A cysteine ends the chain of our target, a bacterial SnoaL-like domain-containing protein, and lies within the site our minibinder covers. Around it are a short helix, a strand and a proline-rich loop. Every structure and binding outcome here is a computed prediction, with no affinity measurement behind it.

Target: MTATELVQAYYDAFNAGDMPAFLALLSEDVVHDINQGDRQMGKAAFAAFMDKMNRCYKERLSDIVVMQSADGSRAAAEFVVHGQYLANDEGLPPAQGQTYVLPAGAFFHIHCGKIARVTNYYNLNDWVEQVC

Starting binder: GKIKLTLKYNGDLEYLFSNTSFLIKHYLPKDGKITSQKKDKDDGTVTFELTSKKGKKLTLEVTFEKDDDDDKSLVDRRKRSKKLIKALKELLAQ

Here is the predicted structure of the unmutated complex.
């Protein structure tokens, strides 16, 4: 798999709600940089994060464009998140089923045919304004 | 300094008071604080006492009026939030 094929499979698994397929694309020591949050280490931490996300939010990604470095060690994606805020996420406003739409992006490190890092970005202020 | 603001709403007023408190906290400068919050459900009013970065005491009074039109679609939360944020920034600049 090329880096772009790997990242496309990652987003396809996300949109399908297929967590086994999603997690199988990650290395055991995967690094997860949460937007405006702490760095998490390891596939178990990533899986726990996804469990929380799937409880609190319903999200579908569209308009996905994936890019990669010439040596295939890095990738980037831009996309649009279409979401609904369903259950309270600690430290955020109360959930009331609010819908939101966010332009977003991510950066990836690819190592030994696995995703070794995912770094996500979106405008948190824009999200807060849409759900308050 | 004091600003009064009137906003339209649909739905649950208690959720709206909570959302407004969060939104103000989110946009306050690092050293700014909400020092008190007074709710008046009968008037649909919440009054915030704030301190700015320099310790200046400020008041933001927000009155929520139910939308008189039969708008069963959602009130545009992004536009409402931007109005509140604009008022907060104007108050902090005083």
């Amino acid at each position: 798999m090329t880096a772009t094929e790997l990242v496309q499979a990652y987003y396809d698994a996300f949109n399908a709600g297929d967590m086994p397929a999603f997690l199988a694309l990650l290395s055991e020591d995967v690094v997860h940089d949460i937007n405006q949050g702490d760095r998490q280490m390891g596939k178990a931490a990533f899986a726990a994060f996804m469990d929380k996300m799937n409880r609190c939010y319903k999200e579908r990604l569209s308009d996905i464009v994936v890019m990669q470095s010439a040596d295939g060690s890095r990738a980037a994606a831009e996309f649009v998140v279409h979401g609904q805020y369903l259950a309270n996420d600690e430290g955020l406003p109360p959930a009331q089923g609010q819908t939101y739409v966010l332009p977003a992006g991510a950066f990836f490190h690819i190592h030994c045919g696995k995703i070794a890092r995912v770094t996500n970005y979106y405008n948190l202020n824009d999200w807060v304004e849409q759900v308050c | 300094g004091k600003i009064k603001l009137t906003l339209k709403y649909n739905g649950d007023l208690e959720y709206l008071f909570s959302n407004t408190s969060f939104l103000i906290k989110h946009y306050l400068p690092k050293d700014g604080k909400i020092t008190s919050q007074k709710k008046d459900k009968d008037d649909g009013t919440v009054t915030f006492e704030l301190t700015s970065k320099k310790g200046k005491k400020l008041t933001l009074e927000v009155t929520f009026e139910k939308d008189d039109d039969d708008d069963k679609s959602l009130v545009d939360r992004r536009k409402r939030s931007k109005k509140l944020i604009k008022a907060l920034k104007e108050l902090l600049a005083q």

The binder presents two helices to this site. All mutations are in the binder, and every residue named below with a number above 90 belongs to the target.

## Design 1: His26→Tyr

Q: His26, on the first helix, hydrogen-bonds to the target's Asn125 and touches Val128. Rate His26→Tyr: helps, hurts, or neutral?

A: It is predicted to hurt, so histidine stays. Tyrosine keeps both partners, but the binder's Tyr27 loses touch with Asn125. The larger ring may crowd its neighbour.

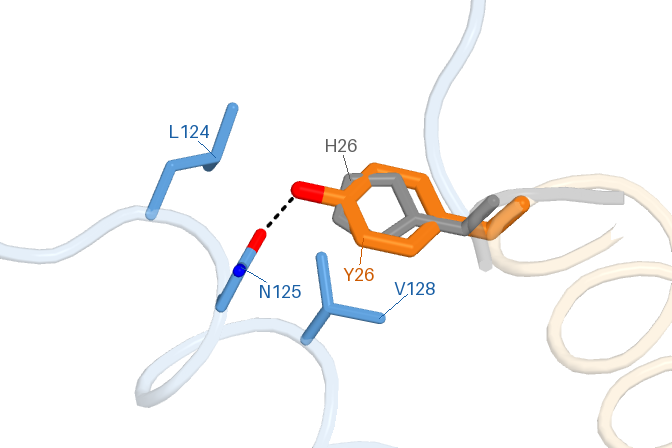
His26→Tyr beside Leu124, Asn125 and Val128, with the old side chain gray, the new one orange and target residues blue. Each close-up shows one of several predicted models, with close polar atoms joined by dashes; the text goes by what most predictions agree on, which may be fewer bonds.

## Design 2: Lys82→Arg

Q: Lys82, on the second helix, forms a salt bridge with the target's Glu129. What happens to binding with Lys82→Arg?

A: Binding probably improves, and we carry the mutation forward. The bridge persists, and the binder's Leu74 now reaches Thr99, Tyr100 and Val101, though Arg80 loses its hydrogen bond to Cys132. Arginine's broad, flat charged group may suit the carboxylate better.

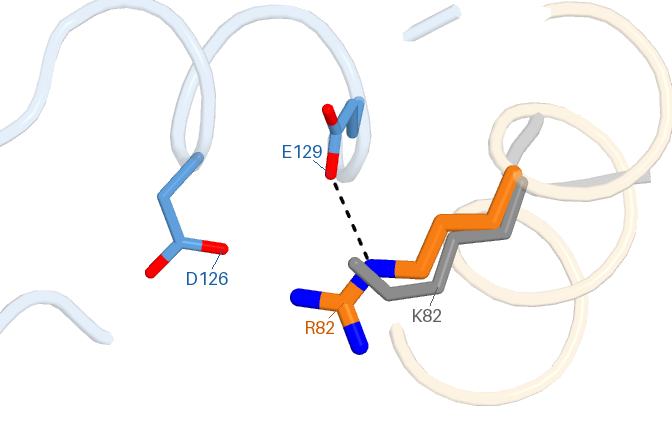
Lys82→Arg with the target's Asp126 and Glu129.

## Design 3: Phe22→Glu

Q: Phe22, on the first helix, rests against the target's Leu92, Pro93 and Val128. Does Phe22→Glu compromise binding relative to the best design so far?

A: Yes, severely, by prediction. No reliable bound arrangement emerges. This hydrophobic patch presumably cannot repay the cost of stripping water from a charged group.

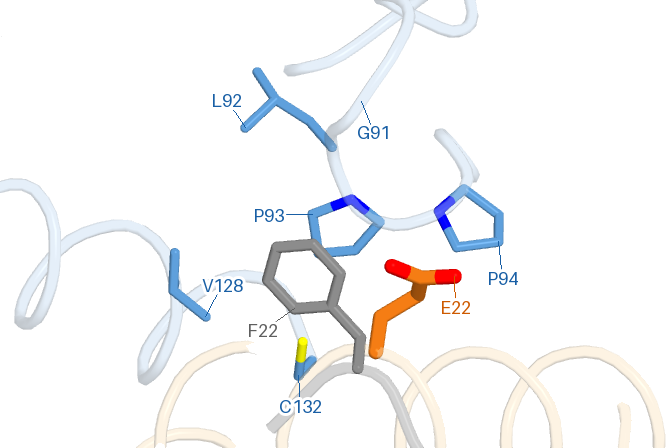
Phe22→Glu near the target's Leu92, Pro93 and Val128.

## Design 4: Leu23→Ile

Q: Leu23, also on the first helix, touches the target's Cys132. Would switching to Leu23→Ile improve our hit?

A: No, it is predicted to be a lateral change, and we keep leucine. Isoleucine still meets Cys132, while the binder's Tyr27 loses a hydrogen bond to Glu129. Similar size and hydrophobicity seem to be enough here.

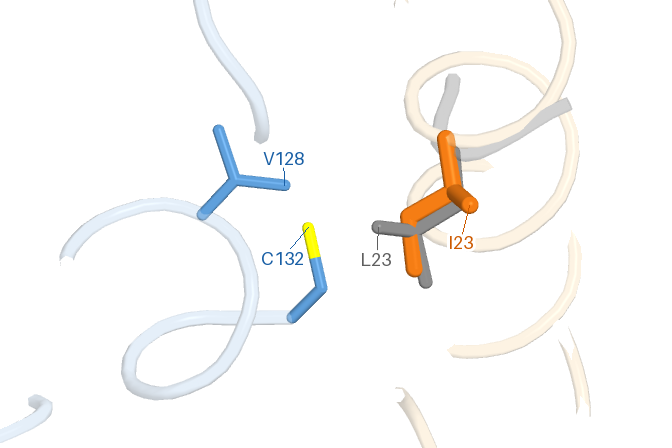
Leu23→Ile beside the target's Val128 and Cys132.

## Design 5: Arg78→Tyr

Q: Arg78, on the second helix, makes a salt bridge with the target's Asp126 and lies against Gln130. Up, down, or flat: binding after Arg78→Tyr?

A: Sharply down, in the prediction, with no trustworthy placement of the binder. Tyrosine cannot form a salt bridge, which suggests that the charge pairing anchors this helix.

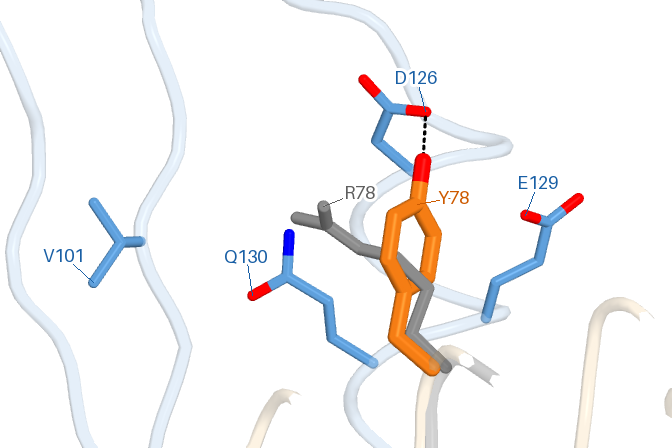
Arg78→Tyr with the target's Asp126, Glu129 and Gln130.

## Design 6: Arg77→Phe

Q: Next door, Arg77 touches the target's Gln98, Gln130 and Val131 and hydrogen-bonds to the backbone of Thr99 and Gln130. How does Arg77→Phe alter recognition?

A: Predicted recognition worsens greatly. The ring touches Gln98, Gln130, Val131 and even Cys132, but it cannot donate hydrogen bonds. Filling the space apparently does not replace satisfying that backbone.

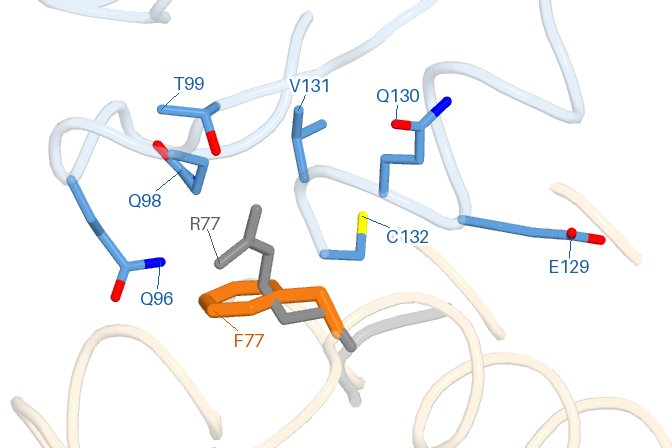
Arg77→Phe among the target's Gln98, Thr99, Gln130, Val131 and Cys132.

## Design 7: Arg77→His

Q: Arg77 again links the backbone of the target's Thr99 and Gln130. Rate Arg77→His: helps, hurts, or neutral?

A: It is expected to hurt badly. Histidine touches Gln130 and bonds to the Cys132 backbone instead, and the binder's Leu74 loses its hold on Thr99, Tyr100 and Val101. Both replacements suggest that spanning the target's strand and helix takes arginine's reach and hydrogen-bond donors.

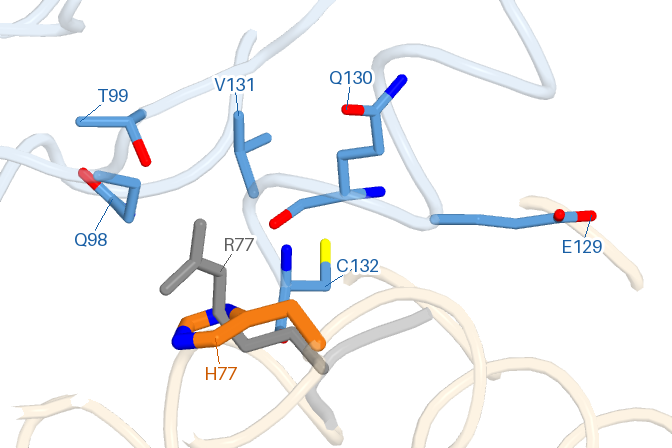
Arg77→His near the target's Thr99, Gln130 and Cys132.

## Design 8: Tyr15→Asn

Q: Tyr15, on the first helix, leans on Pro94 and Gln96 in the target's loop. What happens to binding with Tyr15→Asn?

A: Binding probably stays level, and tyrosine remains. Asparagine keeps Gln96 but gives up Pro94, so the contact between ring and proline seems to contribute little.

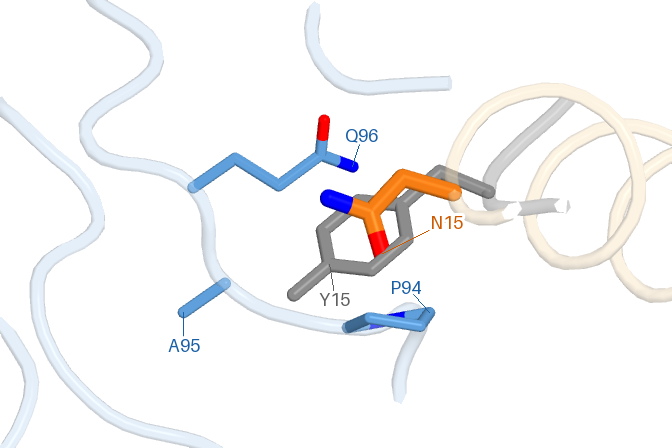
Tyr15→Asn beside the target's Pro94, Ala95 and Gln96.

## Design 9: Tyr27→Phe

Q: Tyr27, on the first helix, touches the target's Asn125 and hydrogen-bonds to Glu129. Does Tyr27→Phe compromise binding relative to the best design so far?

A: No, it is a predicted improvement, and we adopt it. The ring lies against both residues, and the binder's Arg80 regains its bond to the Cys132 backbone. The hydroxyl may be redundant, since Glu129 already has a charged partner in the binder's Arg82.

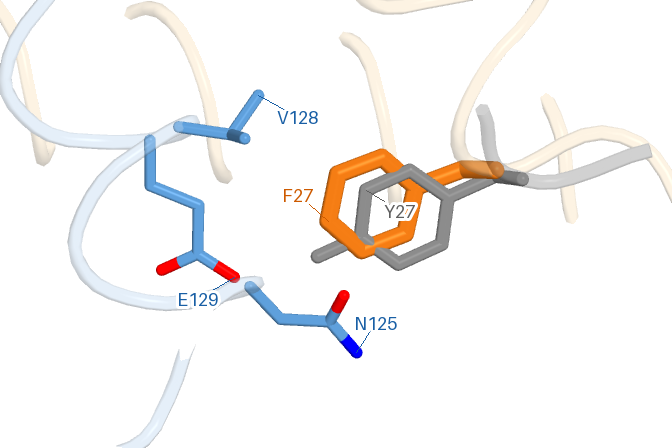
Tyr27→Phe with the target's Asn125, Val128 and Glu129.

## Design 10: Asn19→Leu

Q: Asn19, on the first helix, sits against the target's Cys132. Would switching to Asn19→Leu improve our hit?

A: No, the prediction is a major setback, with no dependable bound structure. The old contact alone does not explain this. Perhaps the polar surroundings, including Gln96 and the chain's end, need an amide.

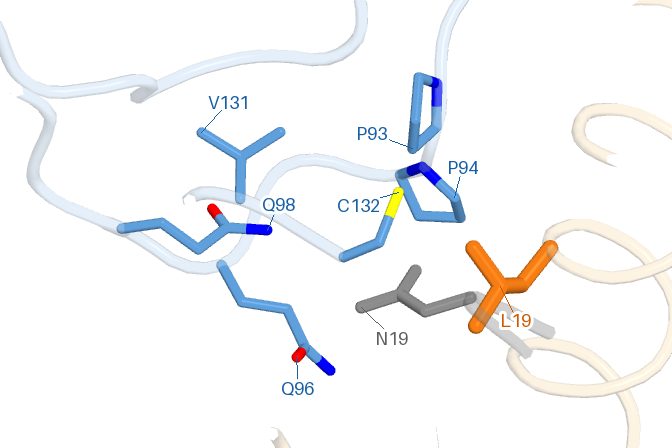
Asn19→Leu near the target's Gln96, Gln98 and Cys132.

## Design 11: Arg80→Phe

Q: Arg80, on the second helix, hydrogen-bonds to the backbone of the target's Cys132. Up, down, or flat: binding after Arg80→Phe?

A: Far down, as modelled. Phenylalanine finds no lasting partner, and the binder's Arg77 shifts from the Gln130 backbone toward Gln96 and Cys132. An earlier design improves without the Arg80 bond, so the lost positive charge near the chain's end, or the disturbance to Arg77, may matter more.

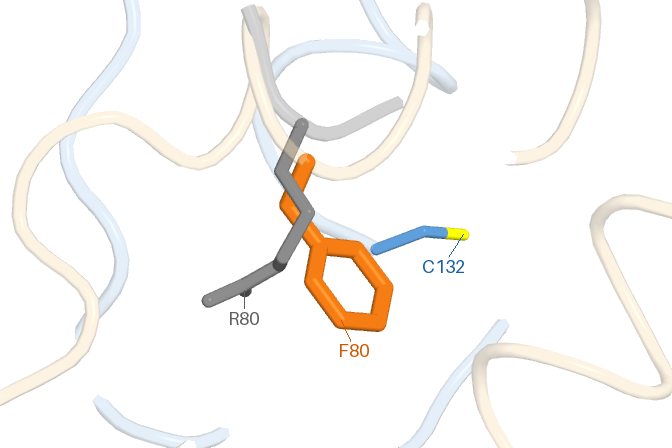
Arg80→Phe beside the target's Cys132.

## Design 12: Phe22→Leu

Q: Back on the first helix, Phe22 covers the target's Leu92, Pro93 and Val128. How does Phe22→Leu alter recognition?

A: Recognition is predicted to worsen greatly. Leucine touches Pro93 and Pro94 but misses Leu92 and Val128. Taken with the glutamate result, this suggests the patch needs a side chain both hydrophobic and broad enough to join loop to helix.

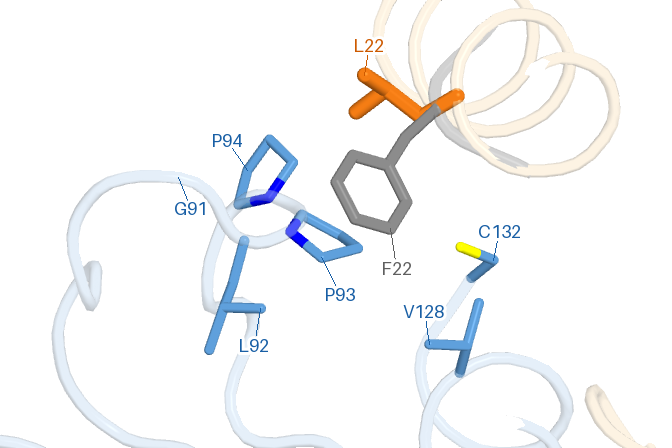
Phe22→Leu among the target's Leu92, Pro93, Pro94 and Val128.

## Design 13: Leu23→His

Q: Leu23 offers a nonpolar surface to the target's Cys132. Rate Leu23→His: helps, hurts, or neutral?

A: It hurts a great deal in the prediction, which settles on no convincing complex. A polar, rigid ring probably fits poorly where leucine and isoleucine both serve.

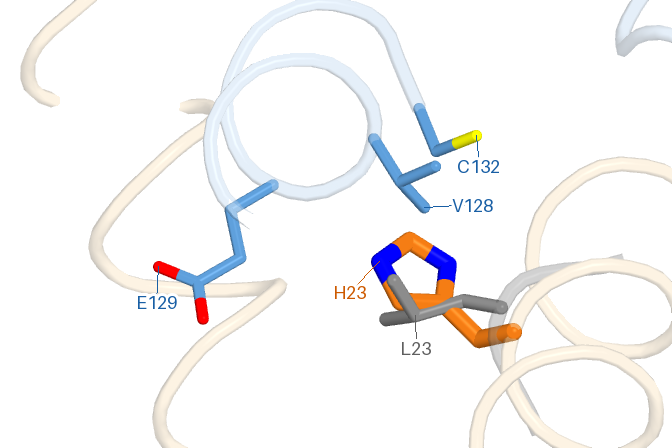
Leu23→His near the target's Val128, Glu129 and Cys132.

## Design 14: Ser81→Trp

Q: Ser81, on the second helix, touches the target's Glu129 and hydrogen-bonds to its backbone. What happens to binding with Ser81→Trp?

A: Binding probably deteriorates steeply. Tryptophan leaves Glu129 and bonds to the Cys132 backbone, while the binder's Arg80 loses that bond and Arg77 loses contact with Gln98 and Gln130. Its bulk likely pushes these neighbours out of place.

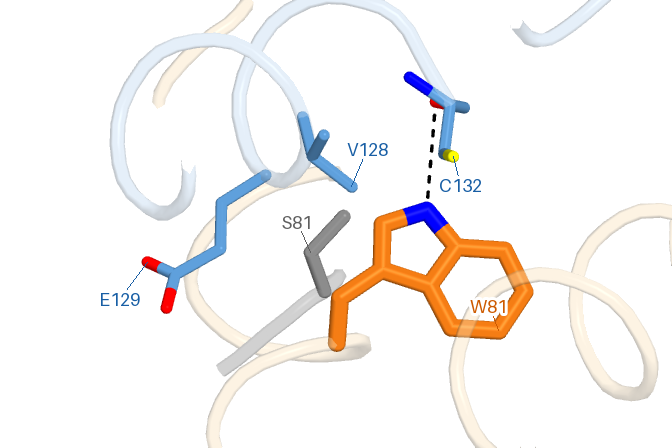
Ser81→Trp with the target's Val128, Glu129 and Cys132.

## Design 15: Leu23→Glu

Q: Leu23 still rests on the target's Cys132. Does Leu23→Glu compromise binding relative to the best design so far?

A: Yes, heavily, according to the prediction. Glutamate reaches Cys132, but the binder's Phe27 loses touch with Glu129 and Ser81 loses its hydrogen bond there. The position again seems to prefer an aliphatic group, and a negative charge may also be repelled by Glu129 and the terminal carboxylate.

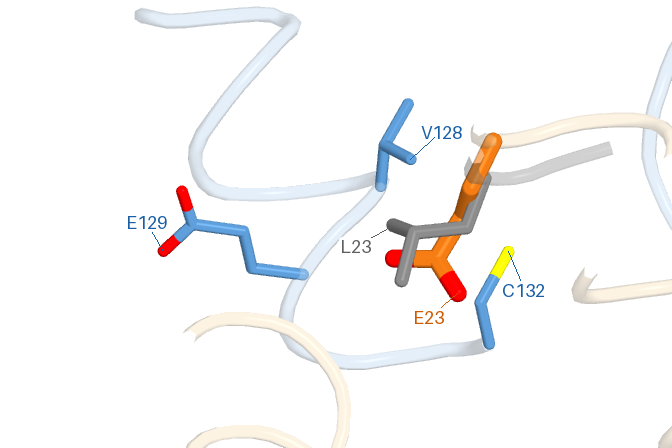
Leu23→Glu beside the target's Val128, Glu129 and Cys132.

## Design 16: Leu74→Pro

Q: Leu74, early in the second helix, now touches the target's Val101. Would switching to Leu74→Pro improve our hit?

A: Yes, an improvement is predicted, and we carry it forward. Proline trades Val101 for Thr99, Tyr100 and Gln130. Although it disrupts the middle of a helix, proline is often comfortable near the start, where its compact ring may nestle closer to the target.

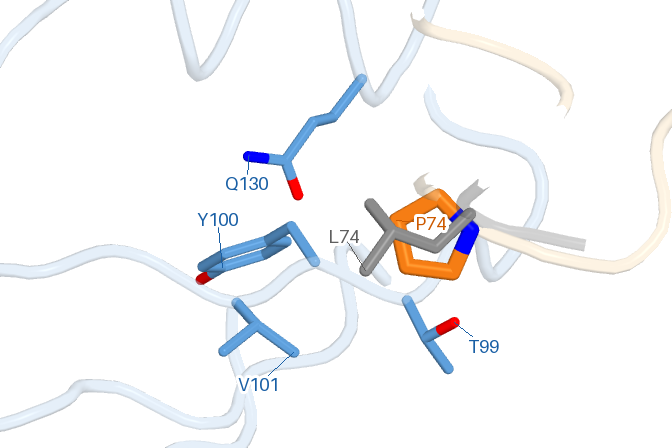
Leu74→Pro among the target's Thr99, Tyr100, Val101 and Gln130.

## Design 17: Ser81→Asn

Q: Ser81 holds the target's Glu129 through a hydrogen bond to its backbone. Up, down, or flat: binding after Ser81→Asn?

A: Flat, by prediction, so serine stays. Asparagine keeps that bond and adds one to the Cys132 backbone, while the binder's Arg77 loses Val131. Unlike tryptophan, a modest polar side chain appears to fit, though the extra bond brings no clear gain.

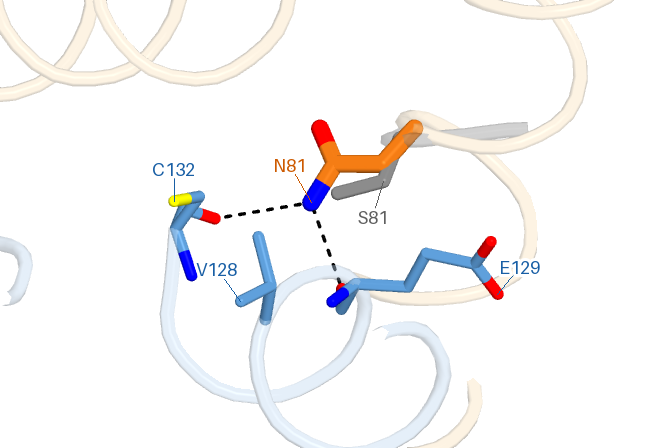
Ser81→Asn with the target's Val128, Glu129 and Cys132.

## What this target wants

The best design overall carries Tyr27→Phe + Leu74→Pro + Lys82→Arg. It is predicted to bind far better than the starting binder, with a confidently modelled interface.

Final binder: GKIKLTLKYNGDLEYLFSNTSFLIKHFLPKDGKITSQKKDKDDGTVTFELTSKKGKKLTLEVTFEKDDDDDKSPVDRRKRSRKLIKALKELLAQ

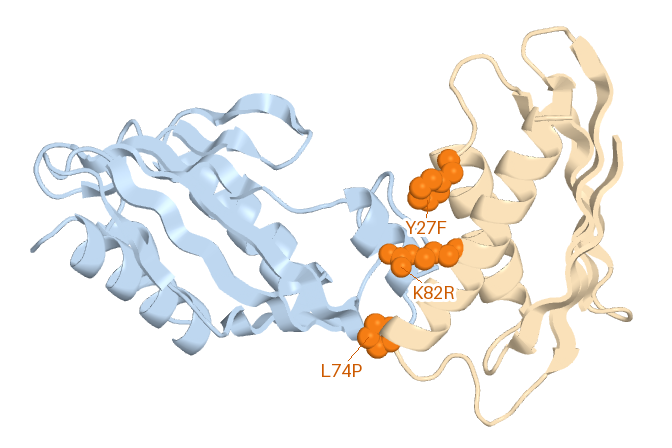
The final complex, with the target pale blue, the binder pale orange and the side chains that differ from the start as orange spheres.

On the binder's first helix, the predictions favor phenylalanine at 22 to cover the target's Leu92, Pro93 and Val128, and leucine or isoleucine at 23 against Cys132. They prefer asparagine to leucine at 19, where the final design hydrogen-bonds to Gln96. Beside Asn125, they prefer histidine at 26 and phenylalanine at 27 to tyrosine at either. Position 15 tolerates a smaller residue.

On the second helix, they favor arginines: at 77 for the backbone of Thr99 and Gln130, at 78 for Asp126, at 80 for the chain's end and at 82 for Glu129. Proline suits 74, and a small hydrogen-bond donor suits 81.

The predictions argue against rings in place of the arginines at 77, 78 and 80, bulk at 81, a smaller or charged residue at 22, and polar or acidic groups at 23.